# Designing a minibinder against a Chromatiaceae ACR family protein

The target is an ACR family protein from Chromatiaceae.

Target sequence: MNLFSLLLNHSLAPGRRHAAPIAALVGLCLGLPPAGDLYAAEQVRVRVGPAAFQVELAQTQEERRRGLMFRRHLPADQGMLFTQPPARAEFWMKNTLIPLDLLYFDAAGTLLQIVPEAQPCRQQDCPTYPSTSTAVGYILEIKGGEAARQAIQVGDPLALIR

Starting binder: DDEEEDEDDEAKLRRFSEIMRELAANDDLSDEEGIEQLAQLLASLGMPLSEDFLADILEYVVEEGLTVEEFFRIIKDFNDNDESQ

Co-folded model of the target and the binder:
Amino acid sequence: MNLFSLLLNHSLAPGRRHAAPIAALVGLCLGLPPAGDLYAAEQVRVRVGPAAFQVELAQTQEERRRGLMFRRHLPADQGMLFTQPPARAEFWMKNTLIPLDLLYFDAAGTLLQIVPEAQPCRQQDCPTYPSTSTAVGYILEIKGGEAARQAIQVGDPLALIR
Amino acid sequence: DDEEEDEDDEAKLRRFSEIMRELAANDDLSDEEGIEQLAQLLASLGMPLSEDFLADILEYVVEEGLTVEEFFRIIKDFNDNDESQ
């Protein structure tokens, strides 16, 4: 039974013909690569003040739109880095399943603003988390609460490291 | 404006549902091959996604017990948020 038949049988069965729970077949039987496969995005190491992270770079248009959508896990030392020409940043948590800290930097890599513990949103209408600055050049998404745990503060530098 | 897109969306959903039924019925098709075919259809409908991301969405949809229509709407909503280009 393939993934498509699992999904189709669920959607067509208001008067169910067989009692197999679809969720019991997910994961180990799918044969699909895990979410966030290394083949999907380039990774680099960065330092934000006292803390180091291994981050995925969001480079393509799809990578930028997708962000960390549908990720069920994000290790405390990992994240995703976005770049843009200096502008207001306006990020949201649509289809994001885990809490994130959103860190907004200027183009020189100075931390301007932290949005701590932005909450998951699975709704049609999700709030945005706009920057107060109109000159954001980098955005870092990390596990919710990690900025506080690492004592990351506004003014801390973002730097690429080995 | 929103109502003017409903008939185009219905046609796309119909095509999407047709390929989903075809993929479900093909016992010889691997999941990876099915994802590739679905990605090709989506590209032809103006809703291109990488195979990696489509696989992530499909896994989520299956795990949460969502319908084919809900699967389509997730993809369509993702694509529509960038139509302001």
């Amino acid at each position: 039974m393939n993934l498509f038949s699992l999904l189709l049988n669920h959607s067509l069965a208001p008067g169910r013909r067989h009692a197999a729970p679809i969720a019991a077949l997910v994961g180990l039987c799918l044969g699909l690569p895990p979410a966030g496969d290394l083949y999907a995005a380039e990774q680099v190491r960065v330092r934000v003040g006292p803390a180091a992270f291994q981050v995925e770079l969001a480079q393509t248009q799809e990578e930028r739109r997708r962000g960390l959508m549908f990720r069920r896990h994000l290790p405390a030392d990992q994240g995703m880095l976005f770049t843009q020409p200096p502008a207001r940043a306006e990020f949201w948590m649509k289809n994001t399943l885990i809490p994130l800290d959103l860190l907004y930097f200027d183009a020189a890599g100075t931390l301007l603003q932290i949005v701590p513990e932005a909450q998951p949103c699975r709704q049609q209408d999700c709030p945005t988390y706009p920057s107060t600055s109109t000159a954001v050049g980098y955005i870092l998404e990390i596990k919710g609460g990690e900025a506080a745990r690492q004592a990351i503060q506004v003014g801390d530098p973002l730097a690429l490291i080995r | 404006d929103d109502e003017e897109e409903d008939e185009d969306d219905e046609a796309k959903l119909r095509r999407f549902s047709e390929i989903m039924r075809e993929l479900a019925a093909n016992d010889d098709l691997s999941d990876e091959e099915g994802i590739e075919q679905l990605a090709q259809l989506l590209a032809s409908l103006g809703m291109p996604l990488s195979e990696d991301f489509l696989a992530d969405i499909l896994e989520y949809v299956v795990e949460e017990g969502l319908t084919v229509e809900e699967f389509f709407r997730i993809i369509k909503d993702f694509n529509d948020n960038d139509e302001s280009q």

All structures and outcomes here are a model's predictions, and none is a laboratory measurement.

## Helix 3 and its neighbors

Step 1 makes three binder substitutions: M20->V, D52->E and D82->G. M20 rests on target F4 and L7, D52 grazes target Y39 and R66, and D82 lies against target R65. The set is computed to be neutral, so the starting design remains the incumbent, the best so far. V20 moves to target L8, the longer E52 forms a salt bridge with R66, and G82 nearly loses R65. Gains and losses may cancel.

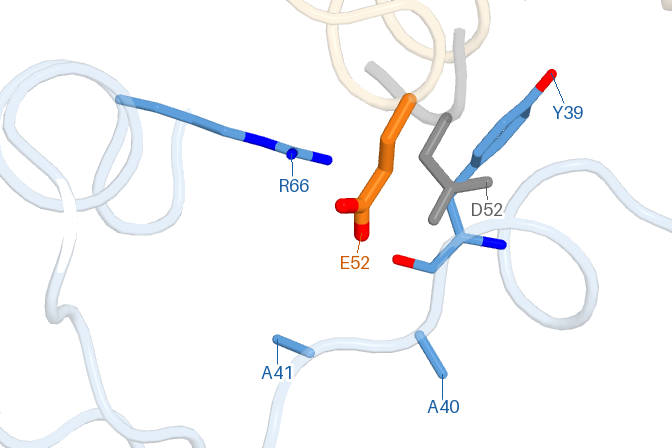
D52->E near target Y39 and R66, with the old side chain gray, the new one orange and target residues blue. The close-ups each come from a single predicted structure, whose polar contacts are dashed; the text follows the consensus of the predictions, so the two can differ.

Step 2 tries S50->K and F53->Y. S50 hydrogen-bonds to target E62 through both backbone and side chain, while F53 contacts target R66, M69 and F70. This pair is computed to be unfavorable. K50 merely leans on E62, and both Y53 and binder F78 lose M69. An opposite charge seems a poor replacement for well-placed hydrogen bonds, though either substitution could be responsible.

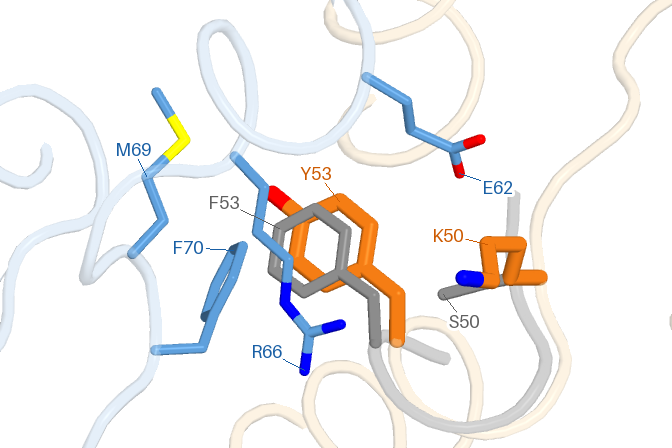
F53->Y and S50->K beside target E62, R66, M69 and F70.

Step 3 combines F53->Q, at the same patch, with D77->E and Q85->S. D77 brushes target K94 and Q124, and Q85 has no stable partner. The result is computed to be strongly unfavorable, with no reliable binding arrangement. A polar amide may suit the oily M69 and F70 poorly, but its effect is not isolated.

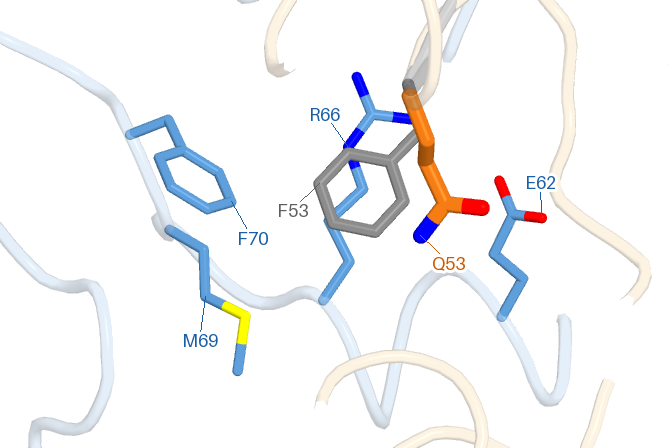
F53->Q overlaid on the earlier pose, near target E62, R66, M69 and F70.

In step 4 the substitutions are E32->A, I57->M and L58->E. Binder E32 skims target L32, I57 sits on target F70, and L58 meets target L3 and F4. Together they are computed to be highly unfavorable, and the model cannot place the binder with confidence. The likeliest cause is E58, which would press a charge against two hydrophobic side chains.

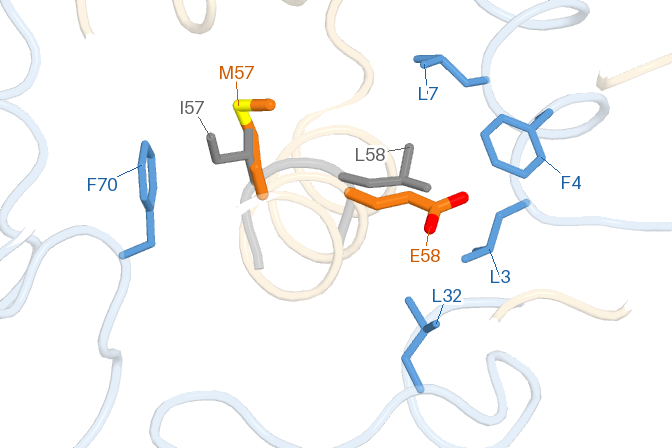
L58->E and I57->M overlaid on the earlier pose, with target L3, F4, L7 and F70.

## Around the target's N-terminal helix

Step 5 introduces L23->W, I35->L and G65->N. L23 touches target F4, and I35 only just reaches it. The backbones of L23 and G65 hydrogen-bond to target N2 and H10, respectively. The computed effect is neutral, and the incumbent stays. These contacts all survive, with N65 also resting on H10, plausibly because backbone bonds can tolerate different side chains.

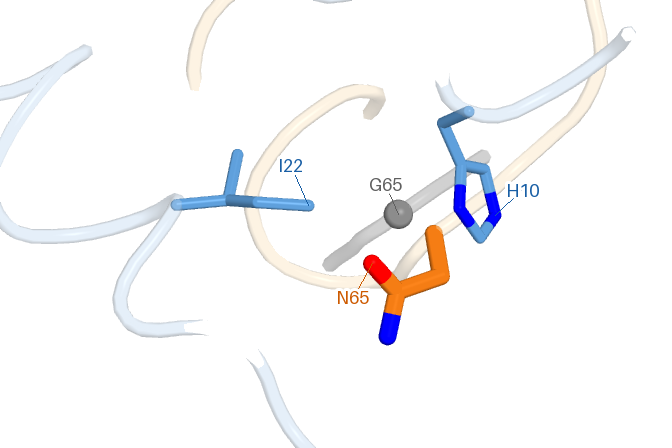
G65->N near target H10 and I22.

Step 6 pairs L23->I, again at target N2 and F4, with V62->H, whose valine contacts target L7. This too is computed to be neutral and is not kept. I23 preserves the leucine's contacts, while H62 trades L7 for target L3 and L6, apparently an even exchange.

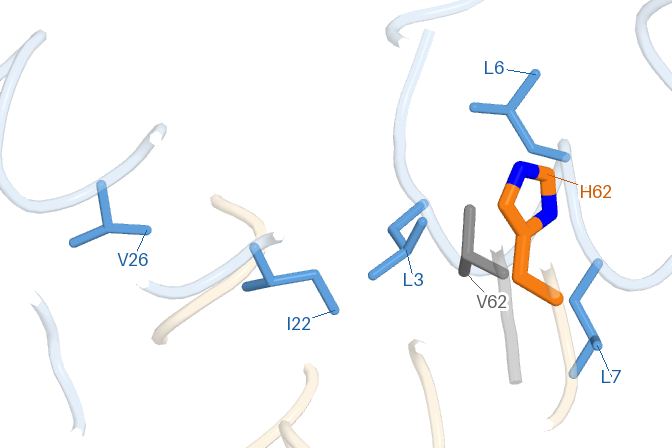
V62->H among target L3, L6, L7, I22 and V26.

## Charged contacts and interface edges

Step 7 tests D56->Y and D82->M. D56 forms a salt bridge with target R66, and D82 adjoins target R65. The combination is computed to be unfavorable. Y56 gives up the bridge for contacts with target L38 and R71, while M82 stays on R65. Since the set containing D82->G was neutral, the lost bridge is the more likely cost.

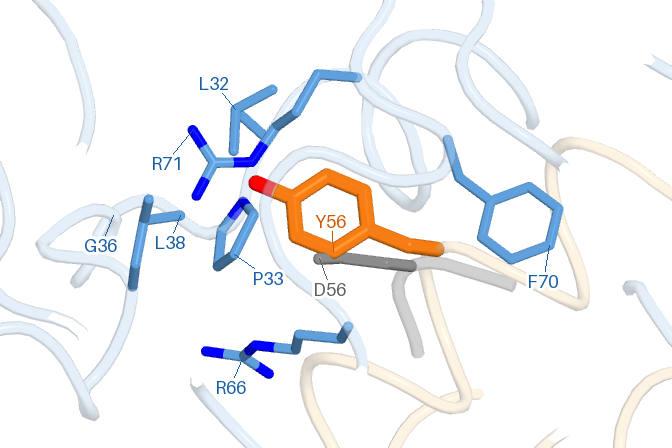
D56->Y with target L38, R66, F70 and R71.

Step 8 makes G34->L and L49->K, at residues that only graze target F4 and E62, respectively. The outcome is computed to be strongly unfavorable, and no dependable pose emerges. Such light contacts do not explain it. Added bulk at position 34 or a charge at 49 might disturb the binder's own fold.

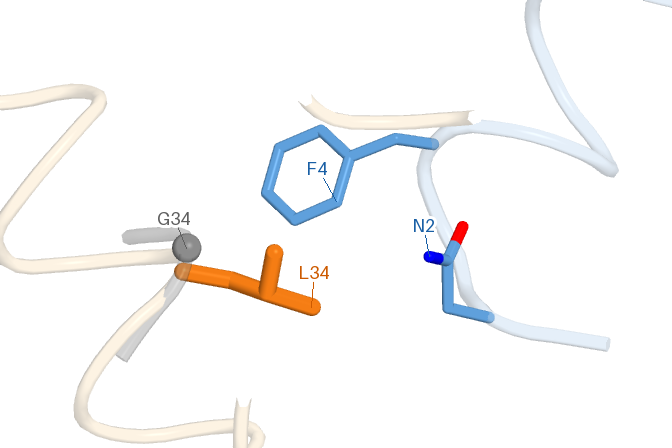
G34->L overlaid on the earlier pose, beside target N2 and F4.

## The binder's tail and helix 2

Step 9 revisits M20->V, at target F4 and L7, alongside Q85->N at the unattached C-terminus. The pair is computed to be favorable and gives the new incumbent. V20 again shifts to target L8. N85 hydrogen-bonds to target T96 and to the backbones of R64 and K94, and it touches R66, M69 and W92. As V20 also appeared in a neutral set, anchoring of the tail by the shorter amide is the more probable benefit.

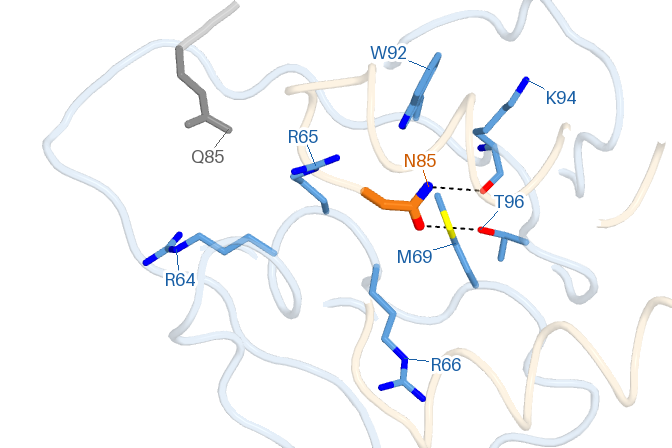
Q85->N, with the old binder overlaid on the new pose, near target R64, M69, W92, K94 and T96.

Step 10 applies D31->A and E32->Y. D31 contacts target N2, L3 and L30 and hydrogen-bonds to the L3 backbone, while E32 brushes L30. The change is computed to be unfavorable. Neither new residue finds a lasting partner, the pose shifts, and binder helix 1 loses contacts with target N2 and L8. The aspartate may help fix the start of the target's helix, which alanine cannot do.

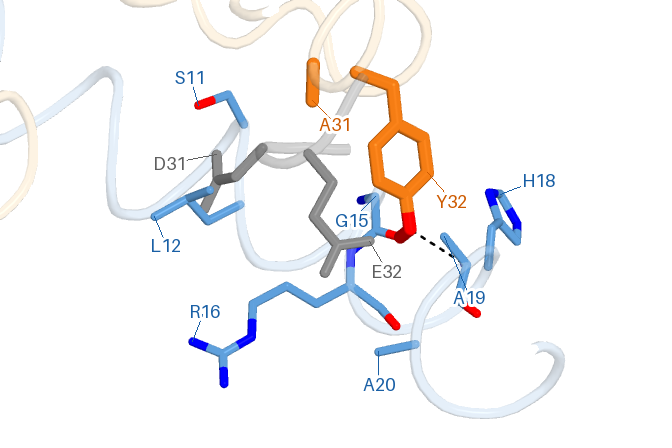
D31->A and E32->Y, with the old binder overlaid on the new pose, near target S11, L12, R16 and H18.

Step 11 brings together F53->V, N81->S and E83->Y. F53 lies on target R66, M69 and F70. N81 and E83 both touch target W92, and the N81 backbone bonds to target R65. The trio is computed to be favorable, and all three substitutions carry forward. Y83 spreads across target E90, F91, W92 and T128, and binder S84 gains a backbone bond to E90. S81 keeps the R65 bond, while V53 contacts target E62 and R66. The aromatic ring probably seats the tail better, though the credit is shared. Position 53 evidently need not be aromatic.

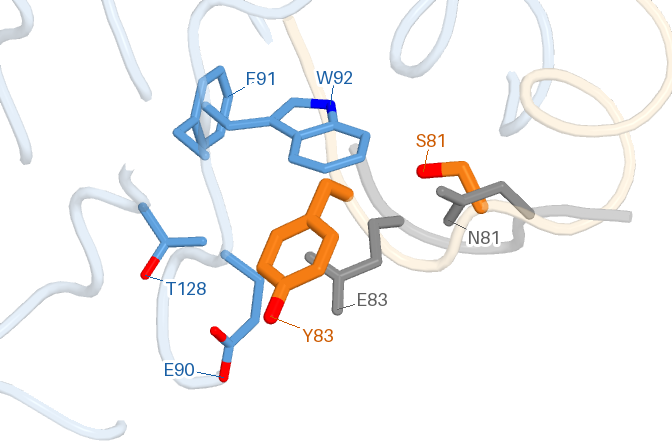
E83->Y and N81->S with target E90, F91, W92 and T128.

## Along the helical faces

Step 12 tries L49->F and E63->M. L49 is in marginal contact with target E62, and E63 forms a salt bridge with target R72. These substitutions are computed to be unfavorable. F49 adds no contact, and M63 exchanges the bridge for target V26, which binder E59 loses. The missing charge pair is a plausible cause.

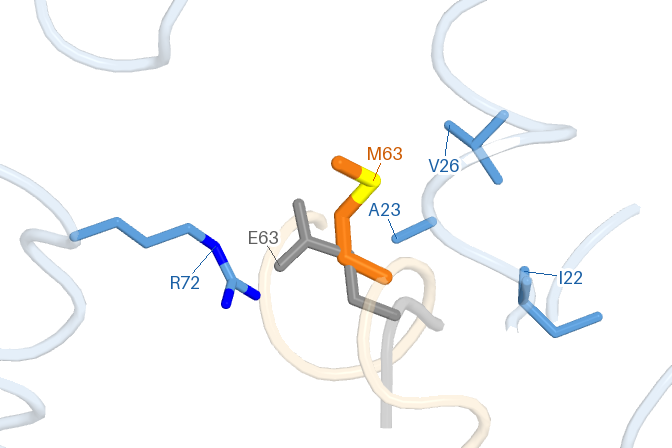
E63->M near target I22, V26 and R72.

Step 13 makes L49->I, at the same spot by target E62, and D52->E, where the aspartate now touches target L38. The computed result is neutral, leaving the incumbent in place. I49 behaves like leucine, and E52 again bridges to target R66. That bridge has now twice brought no net gain, perhaps because binder D56 already pairs with this arginine.

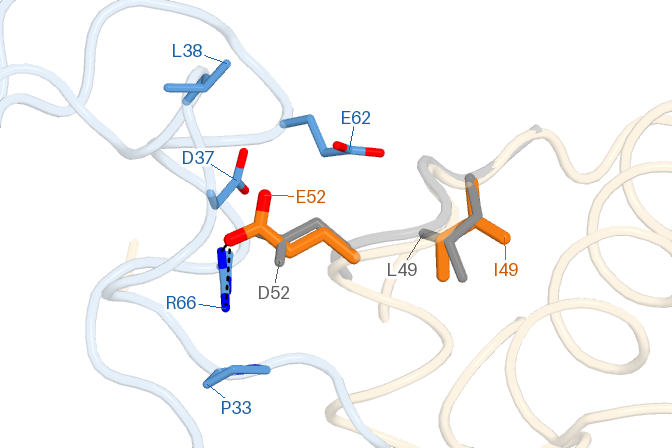
D52->E and L49->I near target L38, E62 and R66.

Step 14 enlarges two side chains with A24->W and V68->M. A24 faces target F4, S5 and L8, and V68 meets target L7. The pair is computed to be neutral and is set aside. W24 touches the same three residues, M68 swaps L7 for a backbone bond to target S11, and binder L23 loses its bond to target N2. Extra bulk seems to buy little here.

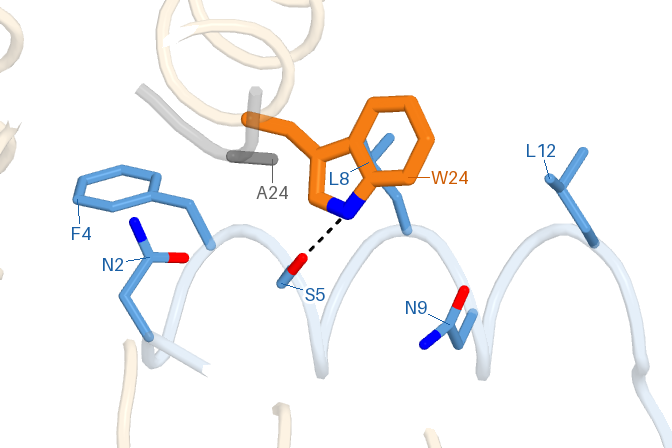
A24->W against target F4, S5 and L8.

Step 15 introduces E51->A and N79->T. E51 has no consistent target contact, and N79 grazes target R65. The design is computed to be favorable and becomes the incumbent. Neither residue gains a contact, so the interface offers no clear explanation. Alanine's preference for helices might steady the binder.

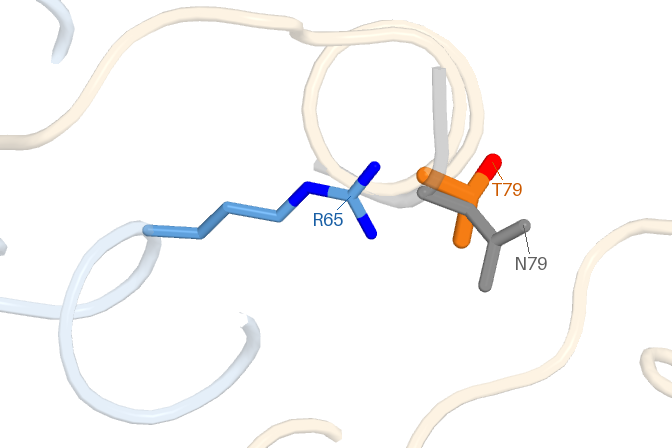
N79->T beside target R65.

## Loops, terminus and helix 4

Step 16 combines S50->H, G65->S and N85->K. S50 hydrogen-bonds to target E62, G65 skims target H10, and N85 touches target M69 and bonds to R64, K94 and T96. The set is computed to be strongly unfavorable, yielding no trustworthy pose. Two hydrogen-bonding anchors change at once, and either loss could matter.

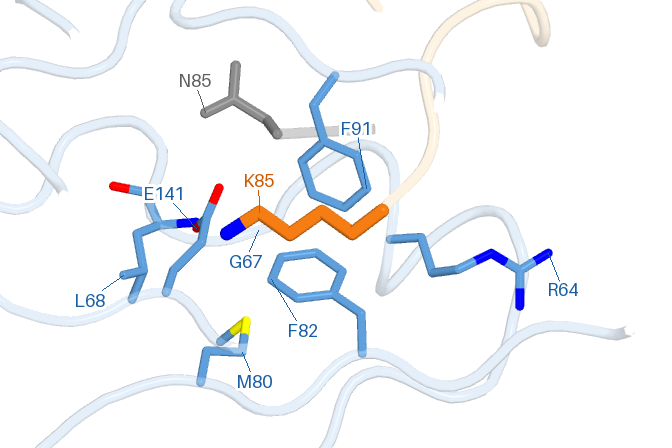
N85->K overlaid on the earlier pose, near target R64, L68, F91 and E141.

Step 17 repeats N85->K at that anchor, now with E59->K, whose glutamate rests on target P21. Again the computed outcome is strongly unfavorable. K59 has no steady partner, K85 touches only target F91, and the binder shifts, losing contacts with target N2, F4 and L8. Lysine at 85 is common to both steps, suggesting that its length and charge fit poorly where asparagine bonded.

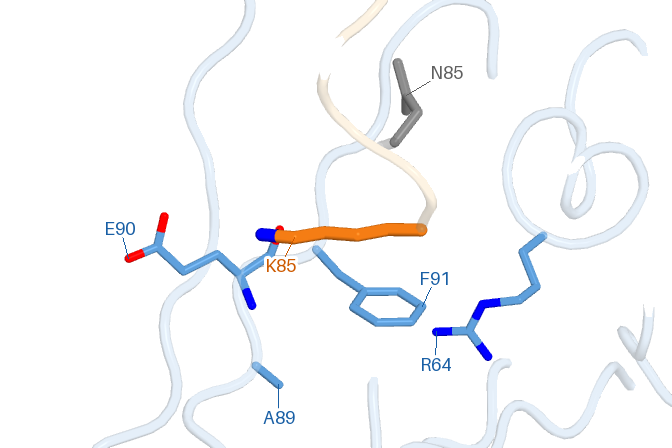
N85->K, with the old binder overlaid on the new pose, near target R64, E90 and F91.

Step 18 makes F71->T and I74->W. F71 contacts target L7, while I74 lightly touches target F70 and N95. This pair is computed to be highly unfavorable. T71 retains L7 and W74 lies against target M69, F70 and N95, but binder I35 and L38 lose target F4, and binder Y60 loses target L97. Shrinking one helix 4 residue and enlarging another may distort the binder's packing.

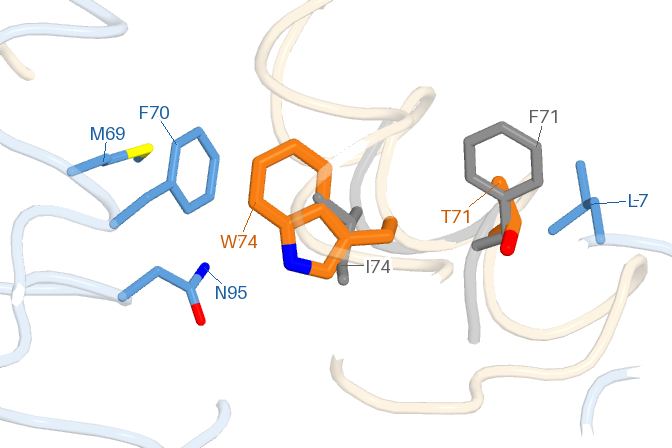
I74->W and F71->T with target L7, M69, F70 and N95.

## What the target asks of a binder

The best design comes from step 15 and carries M20->V, E51->A, F53->V, N79->T, N81->S, E83->Y and Q85->N. It is computed to be far more favorable than the start, with a confidently predicted interface.

Final binder: DDEEEDEDDEAKLRRFSEIVRELAANDDLSDEEGIEQLAQLLASLGMPLSADVLADILEYVVEEGLTVEEFFRIIKDFTDSDYSN

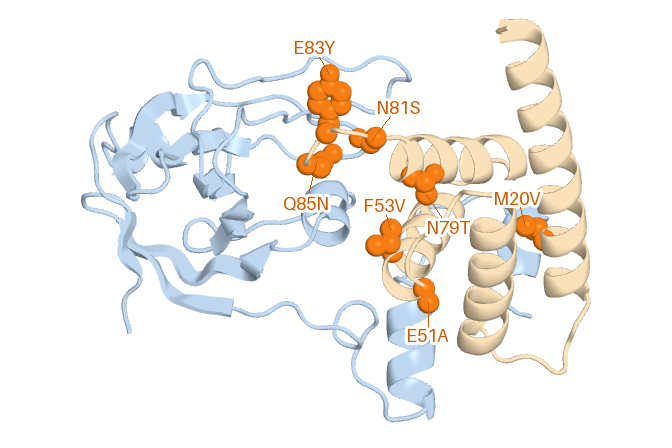
The final complex, with the target pale blue, the binder pale orange and side chains that differ from the start as orange spheres.

The predictions favor hydrophobic cover for target L3, F4, L7 and L8, supplied by binder V20, L23, A24, L58, V68 and F71, and for target M69 and F70, supplied by binder I57, Y60 and F78. A modest valine suffices at binder position 53.

Around these patches they favor specific polar pairs: binder D31 with the target L3 backbone, binder S50 with target E62, and acidic binder residues 56, 63 and 64 with target R66, R72 and R122. In the tail, they favor an aromatic residue at 83 over target W92 and a short amide at 85, bonding to target K94 and T96.

Most of these preferences are inferred from grouped substitutions. With that caution, the predictions argue against a charge at binder position 58, lysine at 85, larger residues at 50, replacing the acids at 31, 56 and 63, and reshaping 71 and 74 together. Added contacts alone do not reliably improve predicted binding, especially when they displace existing ones.